# A helical minibinder on the surface of RimM

The binder covers a patch toward the C-terminal end of the target, where short strands and their neighbouring loops present hydrophobic side chains with acidic ones at the margins. The target is the ribosome maturation factor RimM from Chloroflexota, and the binder is a helical protein of 63 residues.

Target sequence: MSDKADLPEPKSTQSSQRGSVESSAEPHFLAVGRISRPHGVQGEVRVELLTDHPERFEWLEAIYVGEQNPRLVPIESVRHHQGVVLLKLAGYPSRTEAELLRGELLQVLEADAVPLAEDEYYLYRLIGVAVYTEDGKHLGRISEILETGANNVFVVEGEERQYLLPDIRDVVKEIDLESGRMTIHPMPGLLD

Starting binder sequence: SDAELLEWLLIIKEALDARDRRKVRRGELTPEEAEAKREQTPRWVERKLERHRAARRAEEGAQ

Here is the predicted structure of the unmutated complex.
């Protein structure tokens, strides 16, 4: 818990805006976590993360709970513990109530997620894309994108090994999000 | 070429270091653990970089 963090006044605010009136005919939700189990006796729950940016939970004032009919629930506190997010949700003051949340999906409206530049949103959609060499060899699927100030690196999980592929013109030859495929040039020294 | 490989290895190393810095901010690693992982996890990258630098110094000294 950050005692000195008065300055993160997450009043950017609008909050939860009711985006559904203006954003689109049908809201787009992004899954950011799933509640695994209660933590302690004061109503906190442990969250299995489905996002690479868990710090974003600290700026949310409310979160949608549920998969098919998500309902908006205010967040009372967030803390991070050994790579796990612990949430305290309004209306769940003890372990007994928190048990009701076990297994629930946590979602945000796309419009209420931390704003992403379009290129950041595009990169996010690459997770899970199948990666092939130009001659058709399947290397695996993108499991993570490592962002830097200059170049990104795709982490590709194959069956028996991991590949680290720089997102540069000499390596990445084609990306087809519709088919879910990326084609790369086989690079001396990195695939061998 | 060796220069292209060096460039790609440096890109990869920087990305791995950035990931570990984010993990430290999230409390998933201590600074000491991140330093140890920097030496272990990318160790083959560092060894390749050192070999390329040593080879370049040897070529320059041979002129």
């Amino acid at each position: 818990m950050s005692d000195k963090a008065d300055l993160p006044e997450p009043k950017s605010t609008q909050s939860s805006q009711r985006g559904s009136v203006e954003s689109s005919a049908e809201p787009h939700f992004l899954a950011v976590g799933r509640i695994s189990r209660p933590h302690g006796v004061q109503g906190e729950v442990r969250v299995e993360l489905l996002t690479d940016h868990p710090e974003r939970f600290e700026w949310l004032e409310a979160i949608y709970v549920g998969e098919q009919n998500p309902r908006l629930v205010p967040i009372e506190s967030v803390r991070h513990h050994q790579g796990v997010v612990l949430l305290k949700l309004a209306g769940y003051p003890s372990r007994t109530e928190a048990e009701l949340l076990r297994g629930e999906l946590l979602q945000v409206l796309e419009a209420d997620a931390v704003p992403l530049a379009e290129d950041e949103y595009y990169l996010y959609r690459l997770i899970g894309v199948a990666v092939y060499t130009e001659d058709g060899k399947h290397l695996g699927r993108i499991s993570e994108i490592l962002e830097t100030g200059a170049n990104n690196v795709f982490v590709v999980e194959g069956e028996e090994r991991q590949y680290l592929l720089p997102d540069i013109r000499d390596v990445v030859k084609e990306i087809d999000l519709e088919s879910g495929r990326m084609t790369i040039h086989p690079m001396p020294g990195l695939l061998d | 070429s060796d220069a292209e490989l060096l460039e790609w290895l440096l890109i990869i190393k920087e990305a791995l270091d950035a990931r570990d810095r984010r993990k430290v901010r999230r409390g998933e690693l201590t600074p000491e653990e991140a330093e140890a992982k920097r030496e272990q996890t990318p160790r083959w990258v560092e060894r390749k970089l050192e070999r390329h630098r040593a080879a370049r110094r040897a070529e320059e000294g041979a002129q």

All structures and effects described here come from a structure prediction model, not from measurement, and real binding may differ. Each mutant is built on the running best, initially the starting design, and compared with it.

## Helix 1 beside the target's Leu146 and Glu147

We begin with arginine 22 to glutamate. The binder's Arg22 donates a hydrogen bond to the backbone of the target's Glu147. This mutant is predicted to bind on par with the running best. Glu22 makes no lasting contact, which suggests that the hydrogen bond contributes little. Arg22 stays.

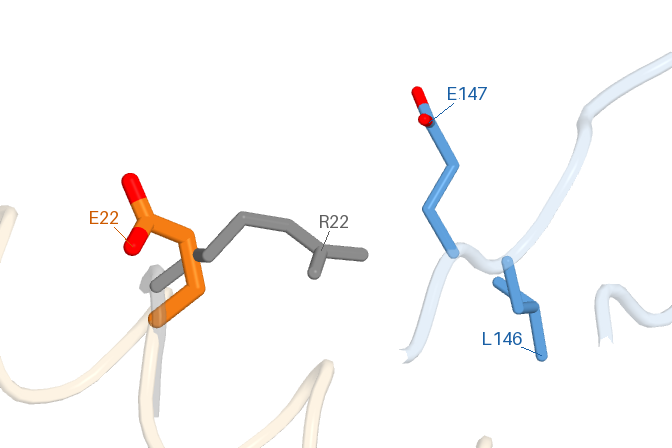
Arginine 22 to glutamate near the target's Leu146 and Glu147, with the old side chain in gray, the new one in orange and target residues in blue. The close-ups each come from a single predicted structure, whose polar contacts are dashed; the text follows the consensus of the predictions, so the two can differ.

Now take alanine 15 to glycine. The binder's Ala15 rests against the target's Leu146 and Val153. There is reason to expect that this substitution makes binding stronger, and it enters the running best. Gly15 only grazes those residues and the target's Thr148. Glycine usually destabilizes a helix, but here the missing methyl group may let the helix sit more comfortably on the target.

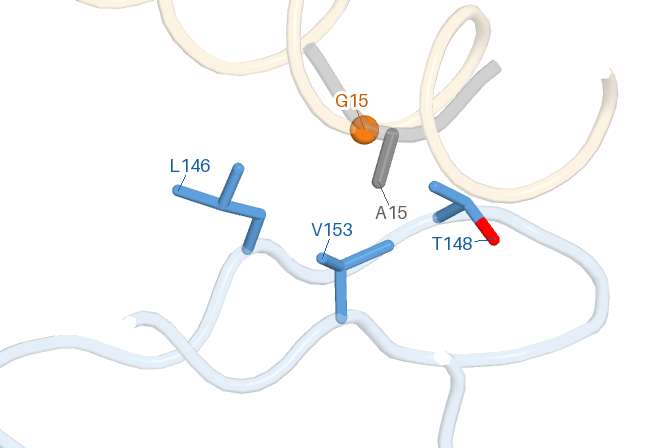
Alanine 15 to glycine, with the earlier binder overlaid on the mutant's pose near the target's Leu146, Thr148 and Val153.

At the same position, consider glycine 15 to histidine, which puts a ring where the binder brushes the target's Leu146, Thr148 and Val153. This mutant is predicted to be a far weaker binder than the running best. The model finds no reliable placement for it, so its contacts cannot be read. The likely cause is lack of room for the ring, and Gly15 is kept.

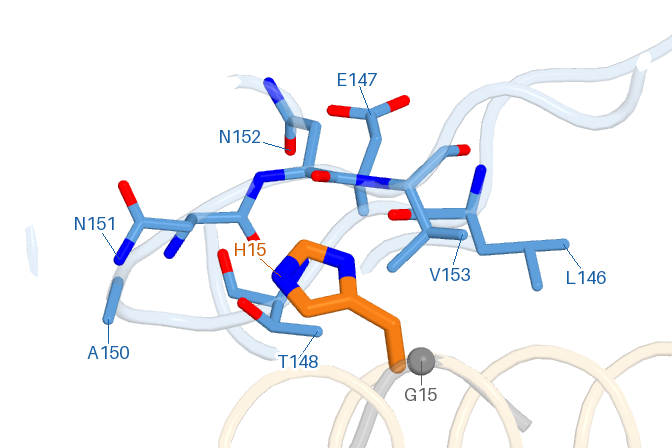
Glycine 15 to histidine, overlaid on the earlier design's pose beside target residues including Leu146, Thr148 and Val153.

## The rim of the interface and helix 2

One mutant combines glutamate 4 to aspartate with glutamate 39 to arginine. The binder's Glu4, early in helix 1, lies near the like charge of the target's Asp170, while Glu39 in helix 2 has no regular partner. The pair is predicted to give stronger binding, and both substitutions are carried forward. Neither new residue holds a contact with the target. The shorter aspartate may ease repulsion, or the added positive charge may suit an acidic surface, but we cannot separate the two effects.

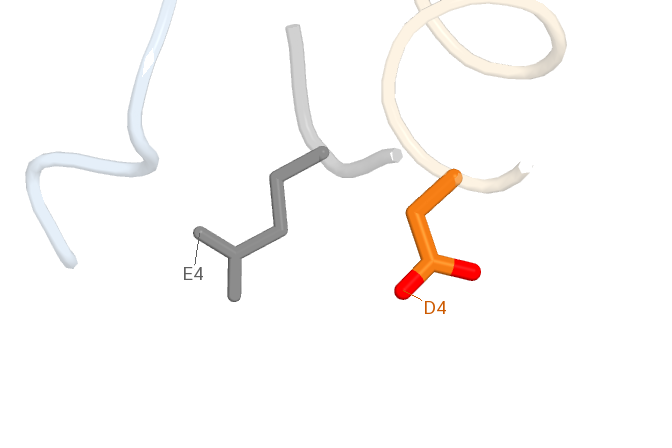
Glutamate 4 to aspartate, with the earlier binder overlaid on the mutant's pose and no target residue near enough to draw.

Glutamate 28 to alanine alters a binder loop residue that has no persistent contact with the target. We can expect this to weaken binding, so Glu28 remains. Ala28 makes no contact either, yet the binder shifts. Its Lys48 gains a hydrogen bond to the backbone of the target's Gly189, while its His52 leaves the target's Pro188 and Gly189. The loop may influence how helix 2 is presented.

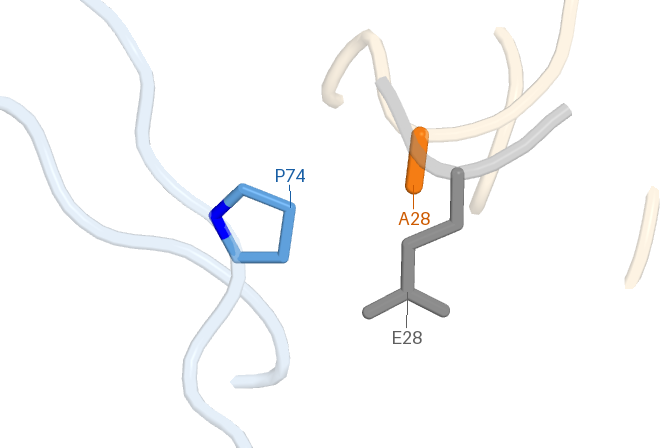
Glutamate 28 to alanine near the target's Pro74, with the earlier binder overlaid on the mutant's pose.

Histidine 52 to phenylalanine changes the helix 2 residue that lies against the target's Pro188 and Gly189. The result is a weaker binder in the prediction, and His52 is retained. Phe52 hardly reaches Pro188, and as the binder moves, its Leu5 loses the target's Gly189 and its Ala18 loses the target's Thr148. A smaller, polar ring probably suits this loop, with its backbone carbonyls, better than a purely hydrophobic one.

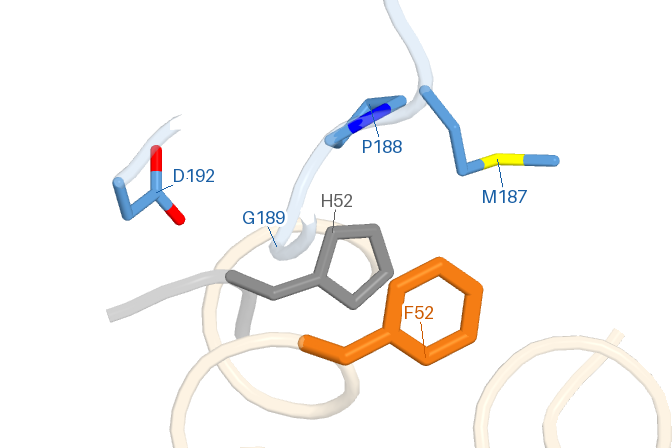
Histidine 52 to phenylalanine beside the target's Met187, Pro188, Gly189 and Asp192.

## The start of helix 1

Next comes tryptophan 8 to alanine. In the running best, the binder's Trp8 lies across the target's Pro166, Ile168 and Met187. The alanine mutant is expected to bind more strongly, and it becomes the running best. Ala8 touches those residues and the target's Leu190 only lightly. However, the binder's Leu5 now reaches Met187, and its Asp4 comes near the target's Asp170. The bulky indole may have been propping this end of the helix away from the surface.

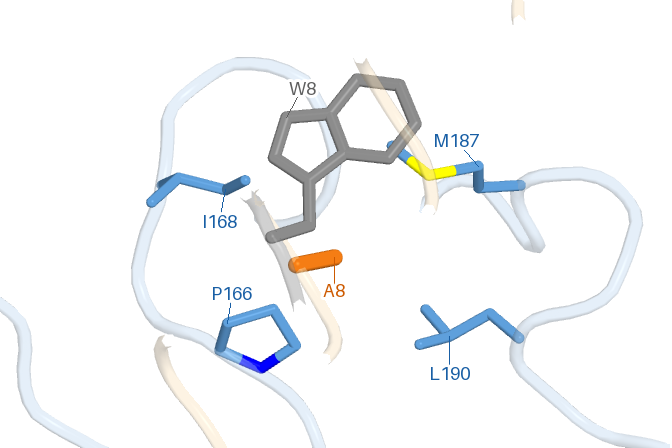
Tryptophan 8 to alanine, with the earlier binder overlaid on the mutant's pose near the target's Pro166, Ile168, Met187 and Leu190.

Aspartate 2 to glutamate lengthens a binder side chain that does not engage the target. There is reason to expect binding that is neither stronger nor weaker. Glu2 also stays clear of the target and keeps the same charge, so the interface probably feels little difference. Asp2 stays.

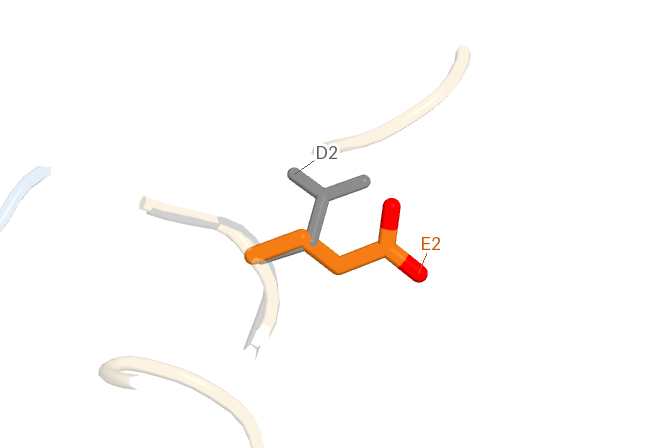
Aspartate 2 to glutamate, with the earlier binder overlaid on the mutant's pose and no target residue in drawing range.

Aspartate 4 to glutamate restores the starting residue. The binder's Asp4 by now leans on the target's Met187 and sits close to its Asp170. The mutant is modelled as an about equally effective binder, and Asp4 is left in place. Glu4 has the same neighbours, although the pose moves. Side-chain length seems to matter little in this background, which cautions against crediting the earlier paired gain to position 4 alone.

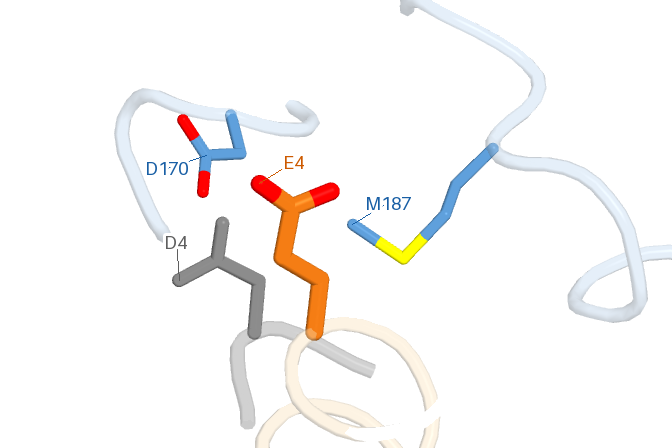
Aspartate 4 to glutamate beside the target's Asp170 and Met187.

## Along helix 1 and into helix 2

Arginine 25 to glycine removes a side chain late in the binder's helix 1 that has no stable partner on the target. Computed binding is on par with the running best. Gly25 likewise makes no contact, so the position appears to contribute little to the interface. Arg25 is kept.

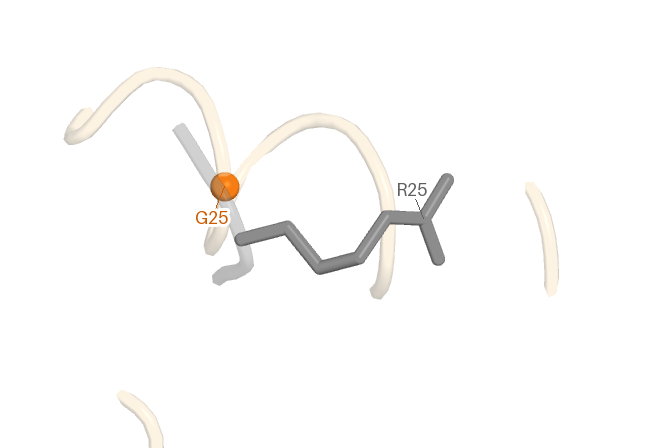
Arginine 25 to glycine, with the earlier binder overlaid on the mutant's pose and no target residue close enough to show.

Glycine 15 to glutamate returns to the spot where the binder skims the target's Leu146, Thr148 and Val153. This substitution is expected to make binding much weaker, and Gly15 again stays. No dependable pose emerges. Burying a charge against hydrophobic residues would be costly, but size is the simpler explanation, because it also accounts for the alanine and histidine results.

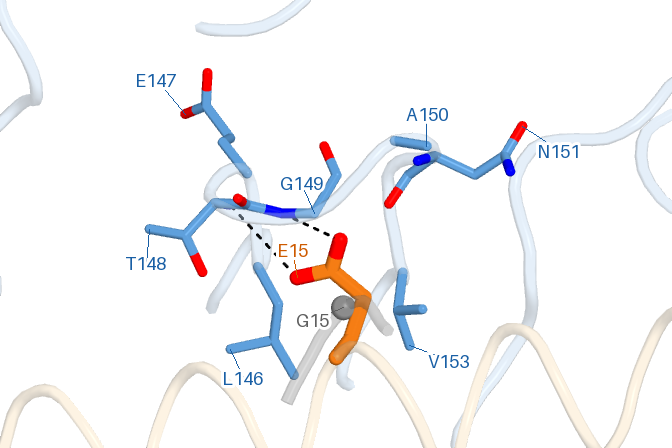
Glycine 15 to glutamate among target residues including Leu146, Thr148, Asn151 and Val153.

Proline 42 to leucine falls in the binder's helix 2, at a position with no regular target contact. This mutant is a stronger binder by prediction and takes over as the running best. The pose shifts, but Leu42 forms no contact, so the contacts do not explain the gain. Proline lacks the backbone NH used in helical hydrogen bonding, and leucine may allow a more regular helix.

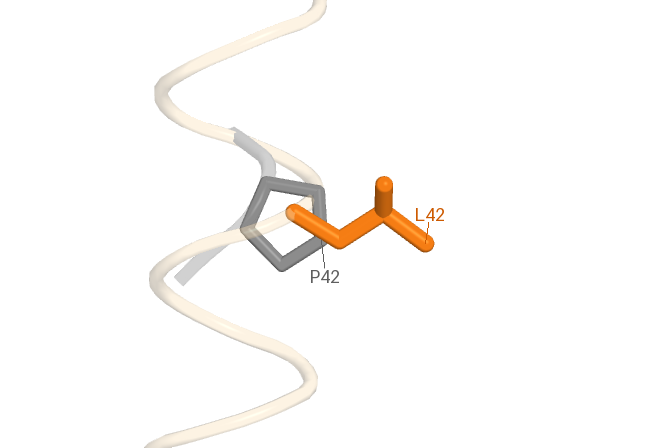
Proline 42 to leucine, with the earlier binder overlaid on the mutant's pose and no target residue near enough to appear.

## The contact face of helix 1

Alanine 8 to valine comes together with arginine 19 to asparagine. The binder's Ala8 now rests on the target's Met187, while its Arg19 forms a salt bridge with the target's Glu144 and lies along Leu146. The double mutant is predicted to bind more weakly, and neither substitution is adopted. Val8 adds contact with the target's Pro166, and Asn19 keeps Leu146 but loses the salt bridge. The binder also shifts, drawing its Asp4 and Leu5 off Met187. Either the lost charge pair or the added bulk could be responsible.

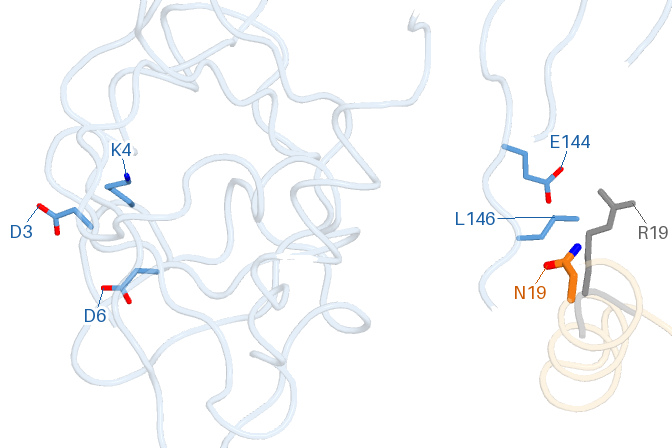
Arginine 19 to asparagine, with nearby target residues including Glu144 and Leu146.

Consider leucine 5 to tyrosine. The binder's Leu5 nestles against the target's Met187, Gly189 and Leu190. We can expect this substitution to weaken binding, so Leu5 stays. Tyr5 keeps those neighbours, and both it and the binder's Lys48 form hydrogen bonds to the Gly189 backbone. Meanwhile the binder's Asp4 loses Met187 and its His52 loses the target's Pro188. The ring probably fits less well than leucine, despite the extra hydrogen bonds.

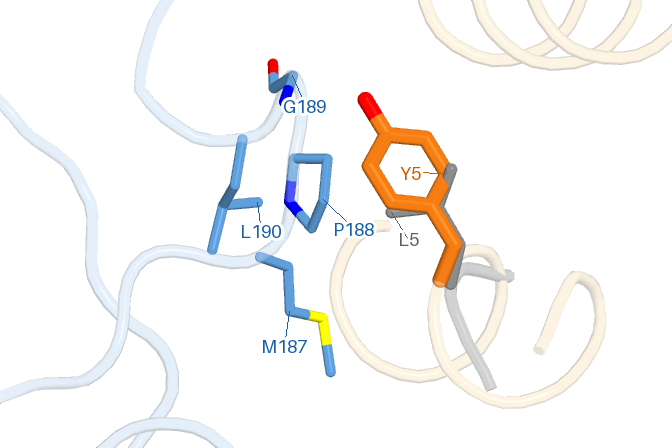
Leucine 5 to tyrosine, with the earlier binder overlaid on the mutant's pose at the target's Met187, Pro188, Gly189 and Leu190.

Another mutant pairs leucine 16 to phenylalanine with arginine 19 to isoleucine. The binder's Leu16 sits on the target's Leu146 and Leu164, next to the salt bridge from Arg19 to the target's Glu144. The combination is computed to be a weaker binder and is set aside. Phe16 keeps both leucine contacts, Ile19 still meets Leu146, and the binder's Ala18 gains the target's Thr148, but the salt bridge is gone. Both mutants lacking Arg19 fare worse, which points to that interaction, although each carries a second substitution.

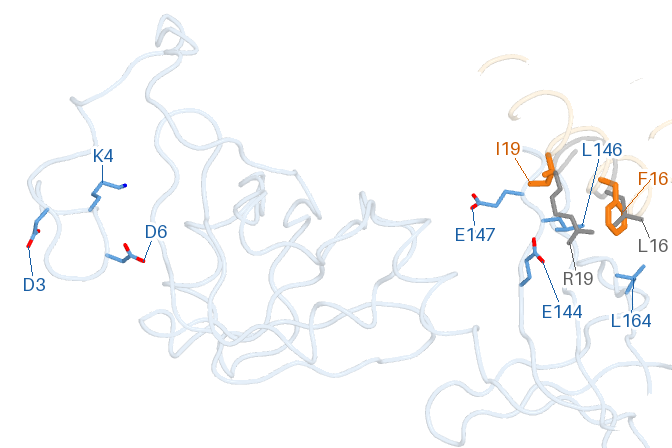
Leucine 16 to phenylalanine and arginine 19 to isoleucine, near target residues including Glu144, Leu146 and Leu164.

Leucine 5 to isoleucine moves the branch point of the side chain that meets the target's Met187, Gly189 and Leu190. This mutant is expected to show weaker binding, and Leu5 is retained. Ile5 touches the same residues, and the binder's Lys48 and His52 gain hydrogen bonds to the backbone of the target's Gly189 and Pro188, respectively. The binder's Ala8, however, loses Met187. Taken with tyrosine, this suggests that the site favors leucine's particular shape.

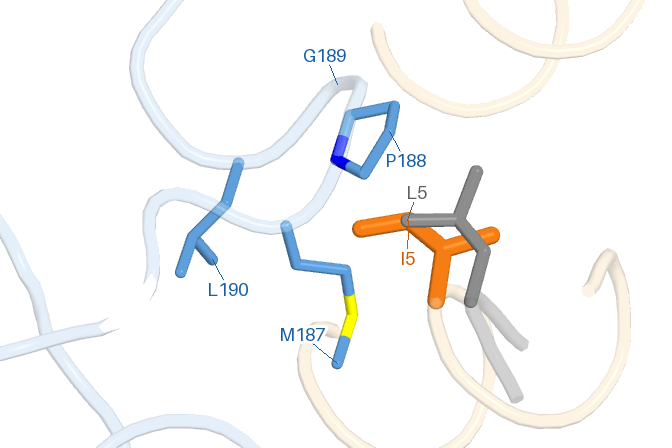
Leucine 5 to isoleucine beside the target's Met187, Pro188, Gly189 and Leu190.

Isoleucine 11 to lysine replaces a binder residue in contact with the target's Asn151 and Pro166. The substitution is predicted to make binding weaker, and Ile11 remains. Lys11 keeps both contacts and adds a hydrogen bond to Asn151, but the pose changes and the binder's Glu7 approaches the like-charged Asp170 of the target. That repulsion and the loss of a compact hydrophobic side chain may outweigh the new bond.

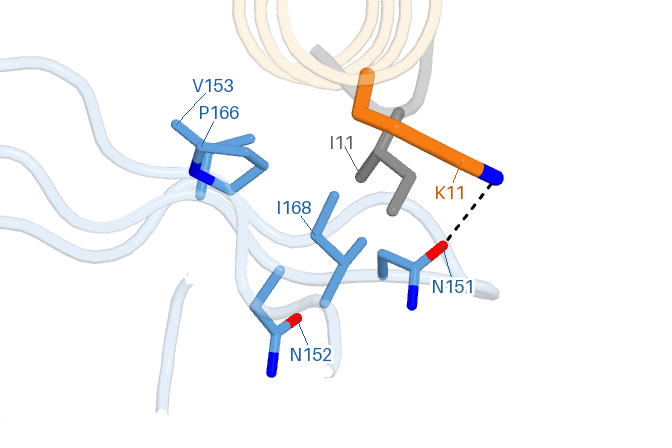
Isoleucine 11 to lysine among the target's Asn151, Asn152, Val153, Pro166 and Ile168.

## The whole interface

The best design overall carries glutamate 4 to aspartate, tryptophan 8 to alanine, alanine 15 to glycine, glutamate 39 to arginine and proline 42 to leucine. It is predicted to bind far more strongly than the starting design, and its interface is modelled with confidence.

Final binder sequence: SDADLLEALLIIKEGLDARDRRKVRRGELTPEEAEAKRRQTLRWVERKLERHRAARRAEEGAQ

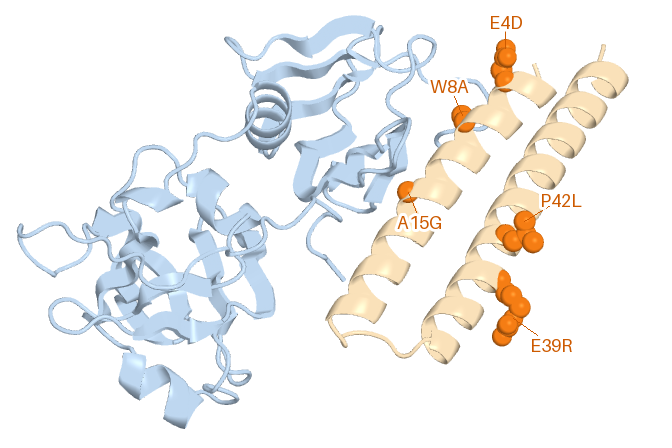
The final complex, with the target in pale blue, the binder in pale orange and the side chains that differ from the start as orange spheres.

On this target, the predictions favor a closely seated helix with small residues at binder positions 8 and 15. Alanine does better than tryptophan over the target's Met187, and glycine is the best residue tried beside its Leu146 and Val153.

Around these small residues, aliphatic side chains carry the interface. The binder's Leu5 meets the target's Met187 to Leu190 loop, Ile11 covers Asn151 and Pro166, Ile12 covers Leu164 and Pro166, and Leu16 covers Leu146 and Leu164. Position 12 is never varied, and position 16 only in a pair, so their preferences are less certain.

At the edges, the predictions favor histidine at binder position 52, against the target's Pro188, and probably arginine at 19, paired with its Glu144. The binder's Glu14 rests on the target's Thr148, and its Lys48 hydrogen bonds to the backbone of the target's Leu190 and Asp192, though neither is tested. Away from the contact face, Glu28 and Leu42 are favored, while positions 2, 22 and 25 tolerate the substitutions tried.

Above all, the predictions argue against a large side chain at binder position 15. They also disfavor tryptophan at 8, tyrosine or isoleucine at 5, lysine at 11, phenylalanine at 52, and new hydrogen bonds gained at the expense of a close hydrophobic fit.